Nanobody variants against L-rhamnose mutarotase

The target is L-rhamnose mutarotase from Pseudomonadota: MTRRFCFALDLHDDADLIARYKAWHAPGQVPGPIIRSIREADIQSMEIWQAHDRMFMIMEVGDAFAPDAKAAADAASEDVQAWERLMWEFQKPLPKARPGEKWVAMTRIFTLEEQP

The starting binder is a 125-residue nanobody: QVQLQESGGGLVQAGGSLRLSCAASGRTVSEFIMGWYRQAPGKEREFVATIYPGGSTQYADSVKGRFTISRDNAKNTVYLQMNSLKPEDTAVYYCAASEHFTMIVANEDKQFDYWGQGTQVTVSS

In silico complex, binder last:
């Protein structure tokens, strides 16, 4: 069974920082350990979309995916910690994010399948 | 291991100002998420302000525009400048630090690894 998670996060509104952020996410530029960490968590697809200084991330995950386990693995990985510290140079928390929250989980408010 | 020590609290008249300091020791916290929380007697601890490694800040609605969080990496210290103080700001103020980063934060209470002992701020009417 595939589950979908959607998240929001902003970037600092600076053209050079945005360009550098996008460059880090170009094919082959994300460090191998980061990619492995994502796949090992049973995240089967992940896309990040951007409009100006706004970002949207969508993930589709398998049955083995557990958010608490992913968070714990991230906290224990020096490679992930280095990557996440680097990402904070570019990322800006949403105004209403909880303290320390990075990607803010979104709530689905409409789905066509549930309409008459 | 990180130890946090708050200082700068005290008694102040409404409308006054105080600056709290949070000195960190044991490790450099320049790359940590740092925050301030407060707890009034009989109430739950509430969020006040956060500062991120990239310089972004967040504030509780109740203090926005009056309080400013800042960081001095050379002194390994975080500050909370509190202006236009109100009796409702009376509380014990705690400094908090997080060295771990996760893509998804499931629980705010587990975000911060280290906490200070607190400093009392009393705002008289």

The site includes a helical face carrying target residues Q81, E84, R85 and W88, a loop running from Q91 to W103, and the hydrophobic strand residues F7, M57 and M59. The binder's CDR2 lies against target W88 and the loop, while CDR3 reaches the helix, loop and strands. Numbering is sequential along each chain and follows no antibody scheme. All structures and binding effects here are model predictions, so experiments might show something different. Each mutant is made from, and compared with, the incumbent, meaning the best design so far.

Within the binder, M103V with I104L decreases predicted affinity. In the incumbent's CDR3, M103 rests against target M46, M57 and W103, and I104 against target F7. The mutant cannot be placed reliably, so its contacts offer no explanation, but keeping both residues hydrophobic is evidently not enough.

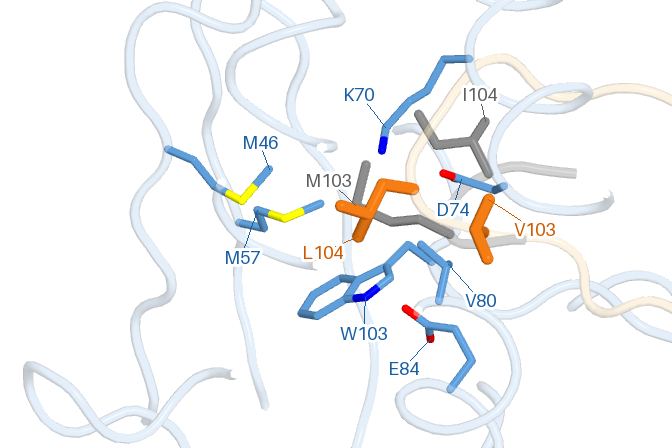
M103V and I104L near target M46, M57 and W103, with old side chains gray, new ones orange and target residues blue. Here and below, any dashes link polar atoms that lie close in one sampled model; the text follows the consensus of the predictions, so the two can differ.

For I33K with T50Y, the predicted binding verdict is much worse. Binder I33 meets target G100, and T50 only grazes target P99. The mutant has no dependable bound arrangement, so it is only an inference that a charge and a large ring fit poorly so near this loop.

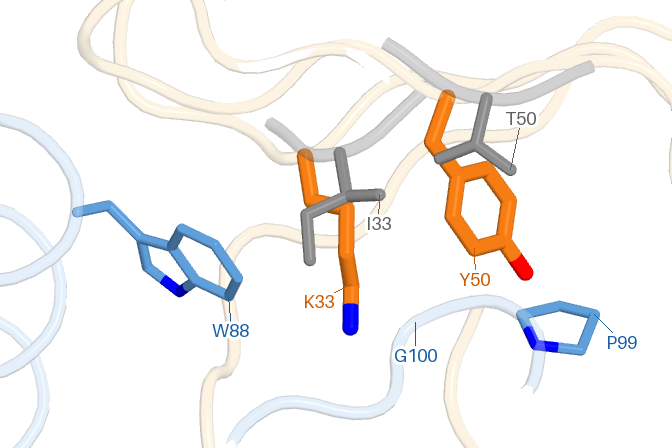
I33K and T50Y beside target W88, P99 and G100.

With Q58V and I104N, the modelled interaction suffers greatly. Binder Q58 lies against target P93 and hydrogen-bonds to the backbone of L94 and A97, which a valine side chain cannot do. Asparagine also offers target F7 a polar partner in place of a greasy one. Either could matter, though where this mutant sits is uncertain.

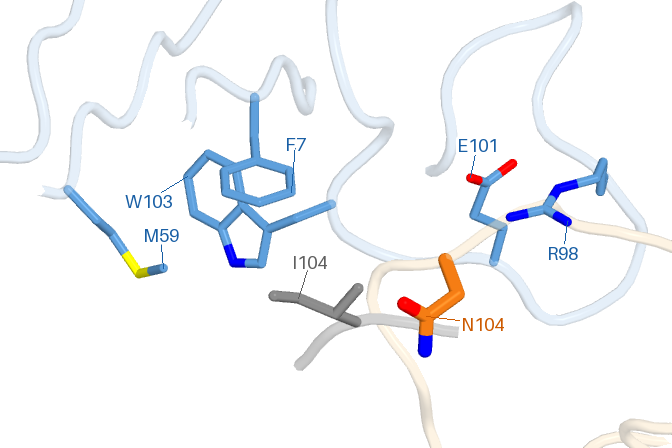
I104N, overlaid on the incumbent's pose, near target F7, M59 and W103.

Judged against the incumbent, the mutant with F101L and E108P has a firmer predicted hold, and both substitutions carry forward. Like the phenylalanine, binder L101 touches target E84, R85 and W88 and bonds to Q81 through its own backbone. P108 settles against target R98, which the glutamate only brushed, and binder T102 gains a hydrogen bond to target D74. Neither substitution can be credited alone.

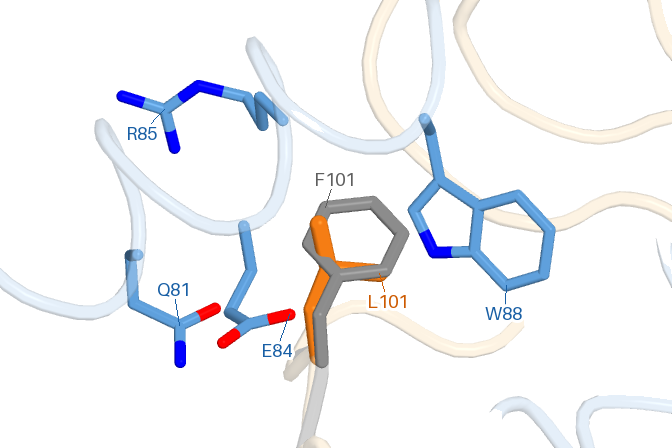
F101L among target Q81, E84, R85 and W88.

Benchmarked against this new incumbent, Y52R with S56D ranks far lower for predicted binding. Binder R52 still meets target W88 and P93 but lacks the tyrosine's hydrogen bond to the G100 backbone. Binder D56 keeps the bond to target H12 and loses the one to the Q91 backbone. Adding charges while giving up backbone bonds plausibly accounts for the drop.

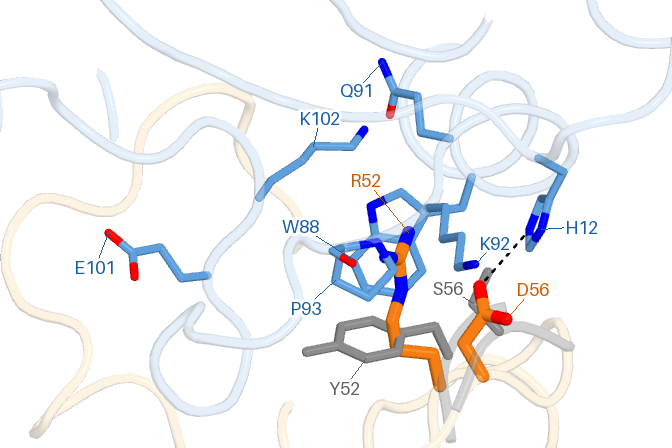
Y52R and S56D near target H12, W88, Q91 and P93.

The single substitution Q58W sharply decreases predicted affinity. The incumbent's glutamine touches target P93 and bonds to the backbone of A97, whereas the mutant finds no convincing placement. This isolates position 58 as sensitive, and suggests that a bulky ring cannot stand in for a slender amide.

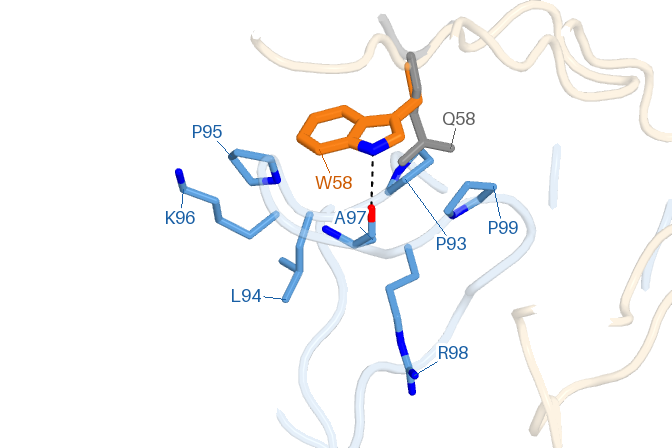
Q58W beside the target loop from P93 to P99.

For I33T with M103Y, the computed binding verdict is much worse. Binder T33 no longer reaches target G100, and binder F112 loses target P99. Y103 keeps the methionine's partners and adds target K70 and E84. More contact need not mean a better fit: the ring may crowd this space, although I33T could also be responsible.

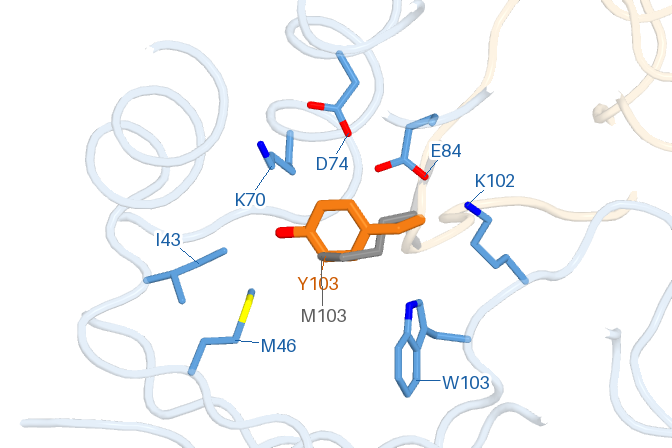
M103Y among target M46, K70, E84 and W103.

With M103A and P108W, the predicted interaction benefits, and this mutant becomes the incumbent. Binder A103 gives up target M46 and M57 but retains the main-chain hydrogen bond with target W103, which needs no side chain. Binder W108 spans target R98 and E101, while T102 loses target A71 and D74. The broad indole may outweigh these losses, or alanine may let CDR3 settle more easily.

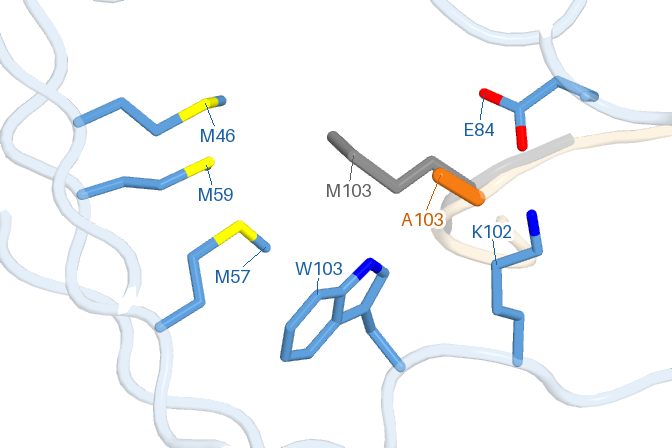
M103A near target M46, M57, M59 and W103.

Against the incumbent, the mutant with Q58R and A103S has a much looser predicted hold. Binder R58 moves to target P95, abandoning P93 and the bond to A97. Binder S103 only skims target W103, and their main-chain bond is gone. Losing backbone attachments in both CDR2 and CDR3 is a likely cause.

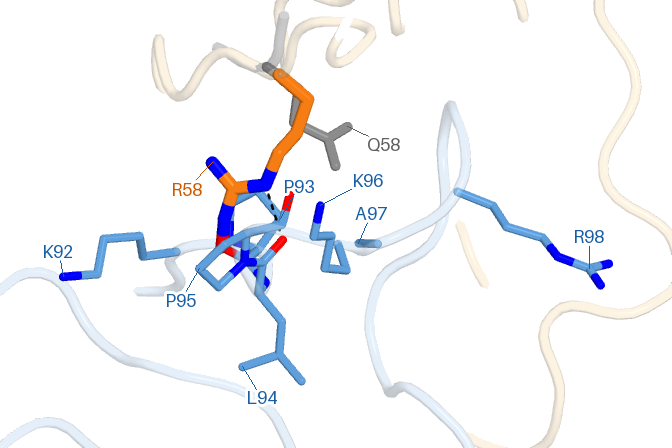
Q58R near target P93, P95 and A97.

H100K with A103M ranks below the incumbent for predicted binding. Binder K100 touches target A75 as the histidine did. The restored methionine takes up a different position from before, among target I34, I38, V80 and E84, with its backbone bonded to D74 instead of W103. Binder A106 also leaves target P67 and D68, suggesting a less favorable path for CDR3.

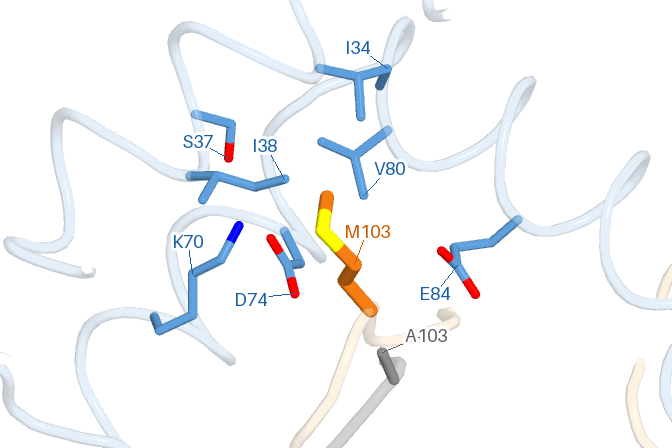
A103M among target I34, I38, D74, V80 and E84.

Within the binder, W108R with D109V decreases expected affinity. The tryptophan's contacts with target R98 and E101 shrink to a glancing touch of R98, whose positive charge may repel the new arginine. Binder A106 also loses target D68. Position 109 has no lasting target contact in either form, although it could affect loop shape.

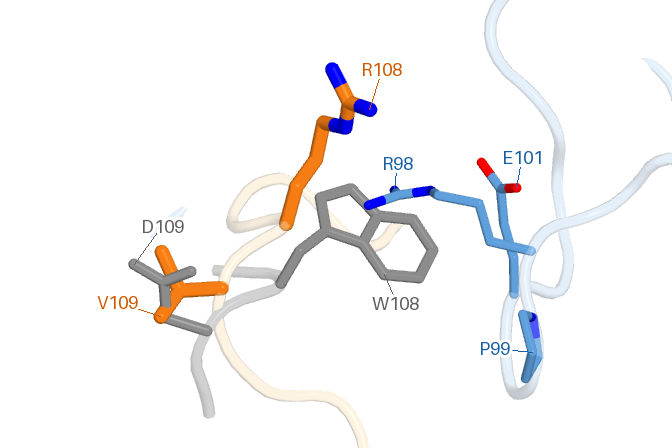
W108R and D109V near target R98, P99 and E101.

For F32I, the verdict is improved predicted binding, and the substitution is kept. Neither residue at this CDR1 position makes sustained contact with the target, but binder Q111 now rests against target G100. Direct contacts do not explain the gain, which may come from how residue 32 supports the neighboring loops.

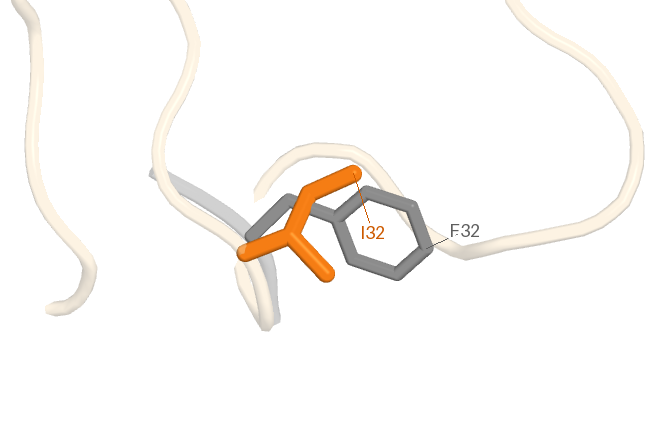
F32I in the binder, with no target residue close enough to draw.

With Y52A and Q58M, the modelled interaction suffers badly. Binder A52 retains only target W88, losing P93 and G100. M58 lies along target P93, A97 and R98 without the glutamine's hydrogen bond. Binder I104 also parts from target M59, and Q111 from target G100, so thinning the CDR2 interface appears to disturb CDR3 too.

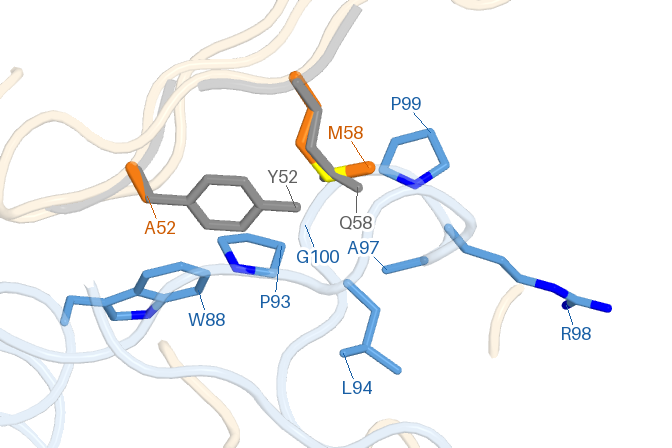
Y52A and Q58M near target W88, P93, A97 and G100.

Judged against the incumbent, the L101G mutant's predicted hold is far looser. The backbone bond to target Q81 survives, but the side-chain contacts with E84, R85 and W88 vanish, and binder S56 and H100 lose their bonds to the target backbone. New contacts from binder I33 and I104 do not compensate. Covering this helical face seems important, and glycine may also make CDR3 too flexible.

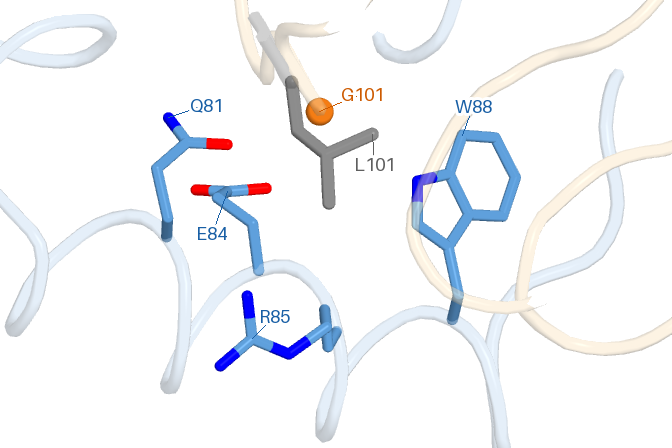
L101G beside target Q81, E84, R85 and W88.

S56H with H100Y ranks lower than the incumbent for computed binding. Binder H56 touches target H12, K92 and P93 but lacks the serine's hydrogen bonds to H12 and Q91. Binder Y100 touches target A75 and Q81 but loses the bond to the A75 backbone. Both exchange hydrogen bonding for surface contact, apparently a poor trade overall.

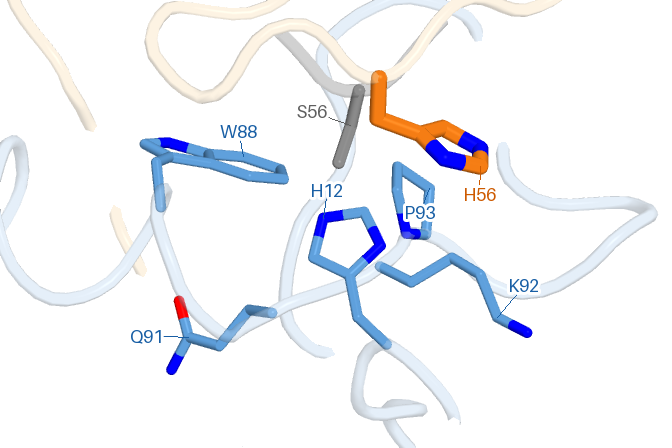
S56H near target H12, Q91, K92 and P93.

The L101Y substitution greatly decreases predicted affinity. Tyrosine meets the same target residues as leucine, so its own contacts do not explain the result. Elsewhere, binder S56, H100 and Q111 lose their bonds to the backbone of target Q91, A75 and G100, respectively. The larger, hydroxyl-bearing ring may nudge the binder out of alignment.

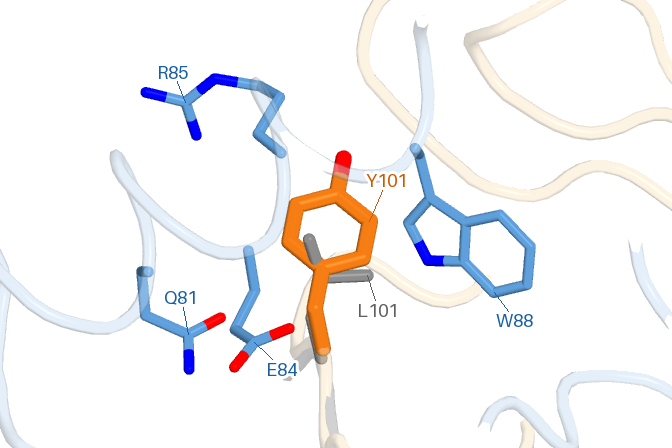
L101Y beside target Q81, E84, R85 and W88.

For Y52L with V105Y, predicted binding is roughly steady, and the incumbent stays. Binder L52 keeps target W88 and P93 but loses G100, while position 105 remains marginal, now brushing target A71. Binder S56 and Q111 lose bonds to the target backbone as Q58 gains them at target R98 and G100. These shifts may cancel, suggesting that the Y52 hydroxyl is dispensable in this setting.

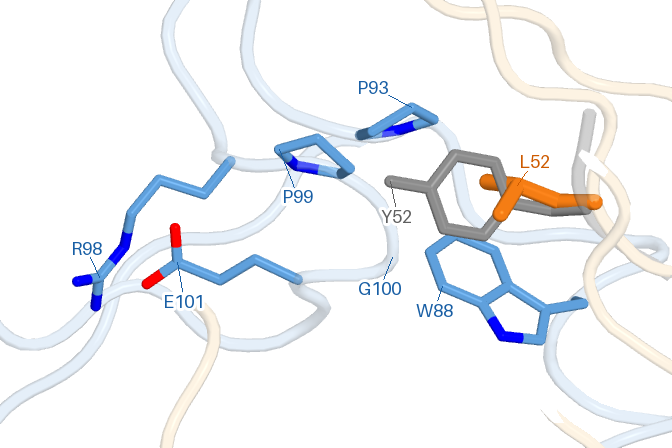
Y52L near target W88, P93 and G100.

With L101E, the predicted interaction suffers severely. The binder's new glutamate hydrogen-bonds to target W88 but no longer lies snugly against it or R85, and binder S56, H100 and Q111 lose their bonds to the target backbone. A negative charge beside target E84 is probably a poor replacement for leucine's nonpolar surface.

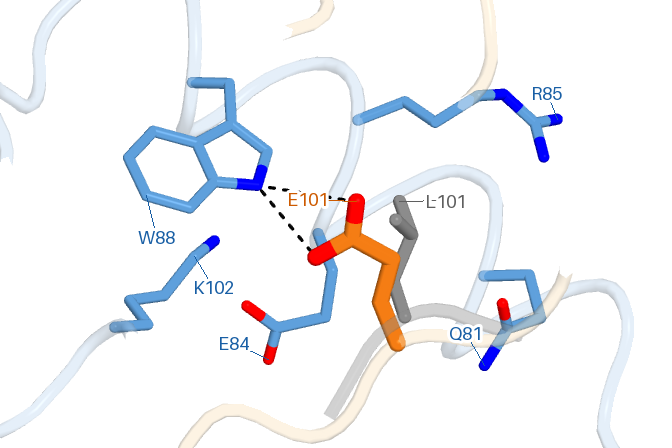
L101E beside target Q81, E84, R85, W88 and K102.

The best design overall carries F32I, F101L, M103A and E108W relative to the start. It ranks far above the start for predicted binding, and its interface is modelled with confidence. Its sequence is: QVQLQESGGGLVQAGGSLRLSCAASGRTVSEIIMGWYRQAPGKEREFVATIYPGGSTQYADSVKGRFTISRDNAKNTVYLQMNSLKPEDTAVYYCAASEHLTAIVANWDKQFDYWGQGTQVTVSS

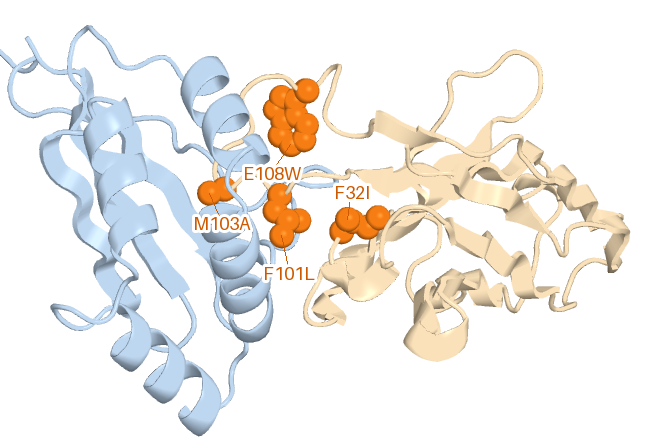
The final complex, with the target pale blue, the binder pale orange and side chains that differ from the start as orange spheres.

The predictions favor a medium-sized, nonpolar side chain at binder position 101, set against target E84, R85 and W88. Leucine fares far better there than glycine, tyrosine or glutamate. They also favor glutamine at binder position 58, bonded to the backbone of the target loop. Every mutant that replaces it falls far behind, though only tryptophan is tested alone. Isoleucine is preferred to phenylalanine at position 32, apparently through an indirect effect.

The remaining preferences rest on paired substitutions and are less certain. In the binder's CDR2, they point to tyrosine or leucine at 52 to cover target W88 and P93, and a small hydrogen-bonding serine at 56. In CDR3, they point to histidine at 100 bonded to target A75, alanine at 103 with its main chain paired to target W103, isoleucine at 104 against target F7 and M59, and tryptophan at 108 across target R98 and E101. The predictions disfavor introducing charges at these positions, or gaining extra contact at the cost of hydrogen bonds to the target's backbone.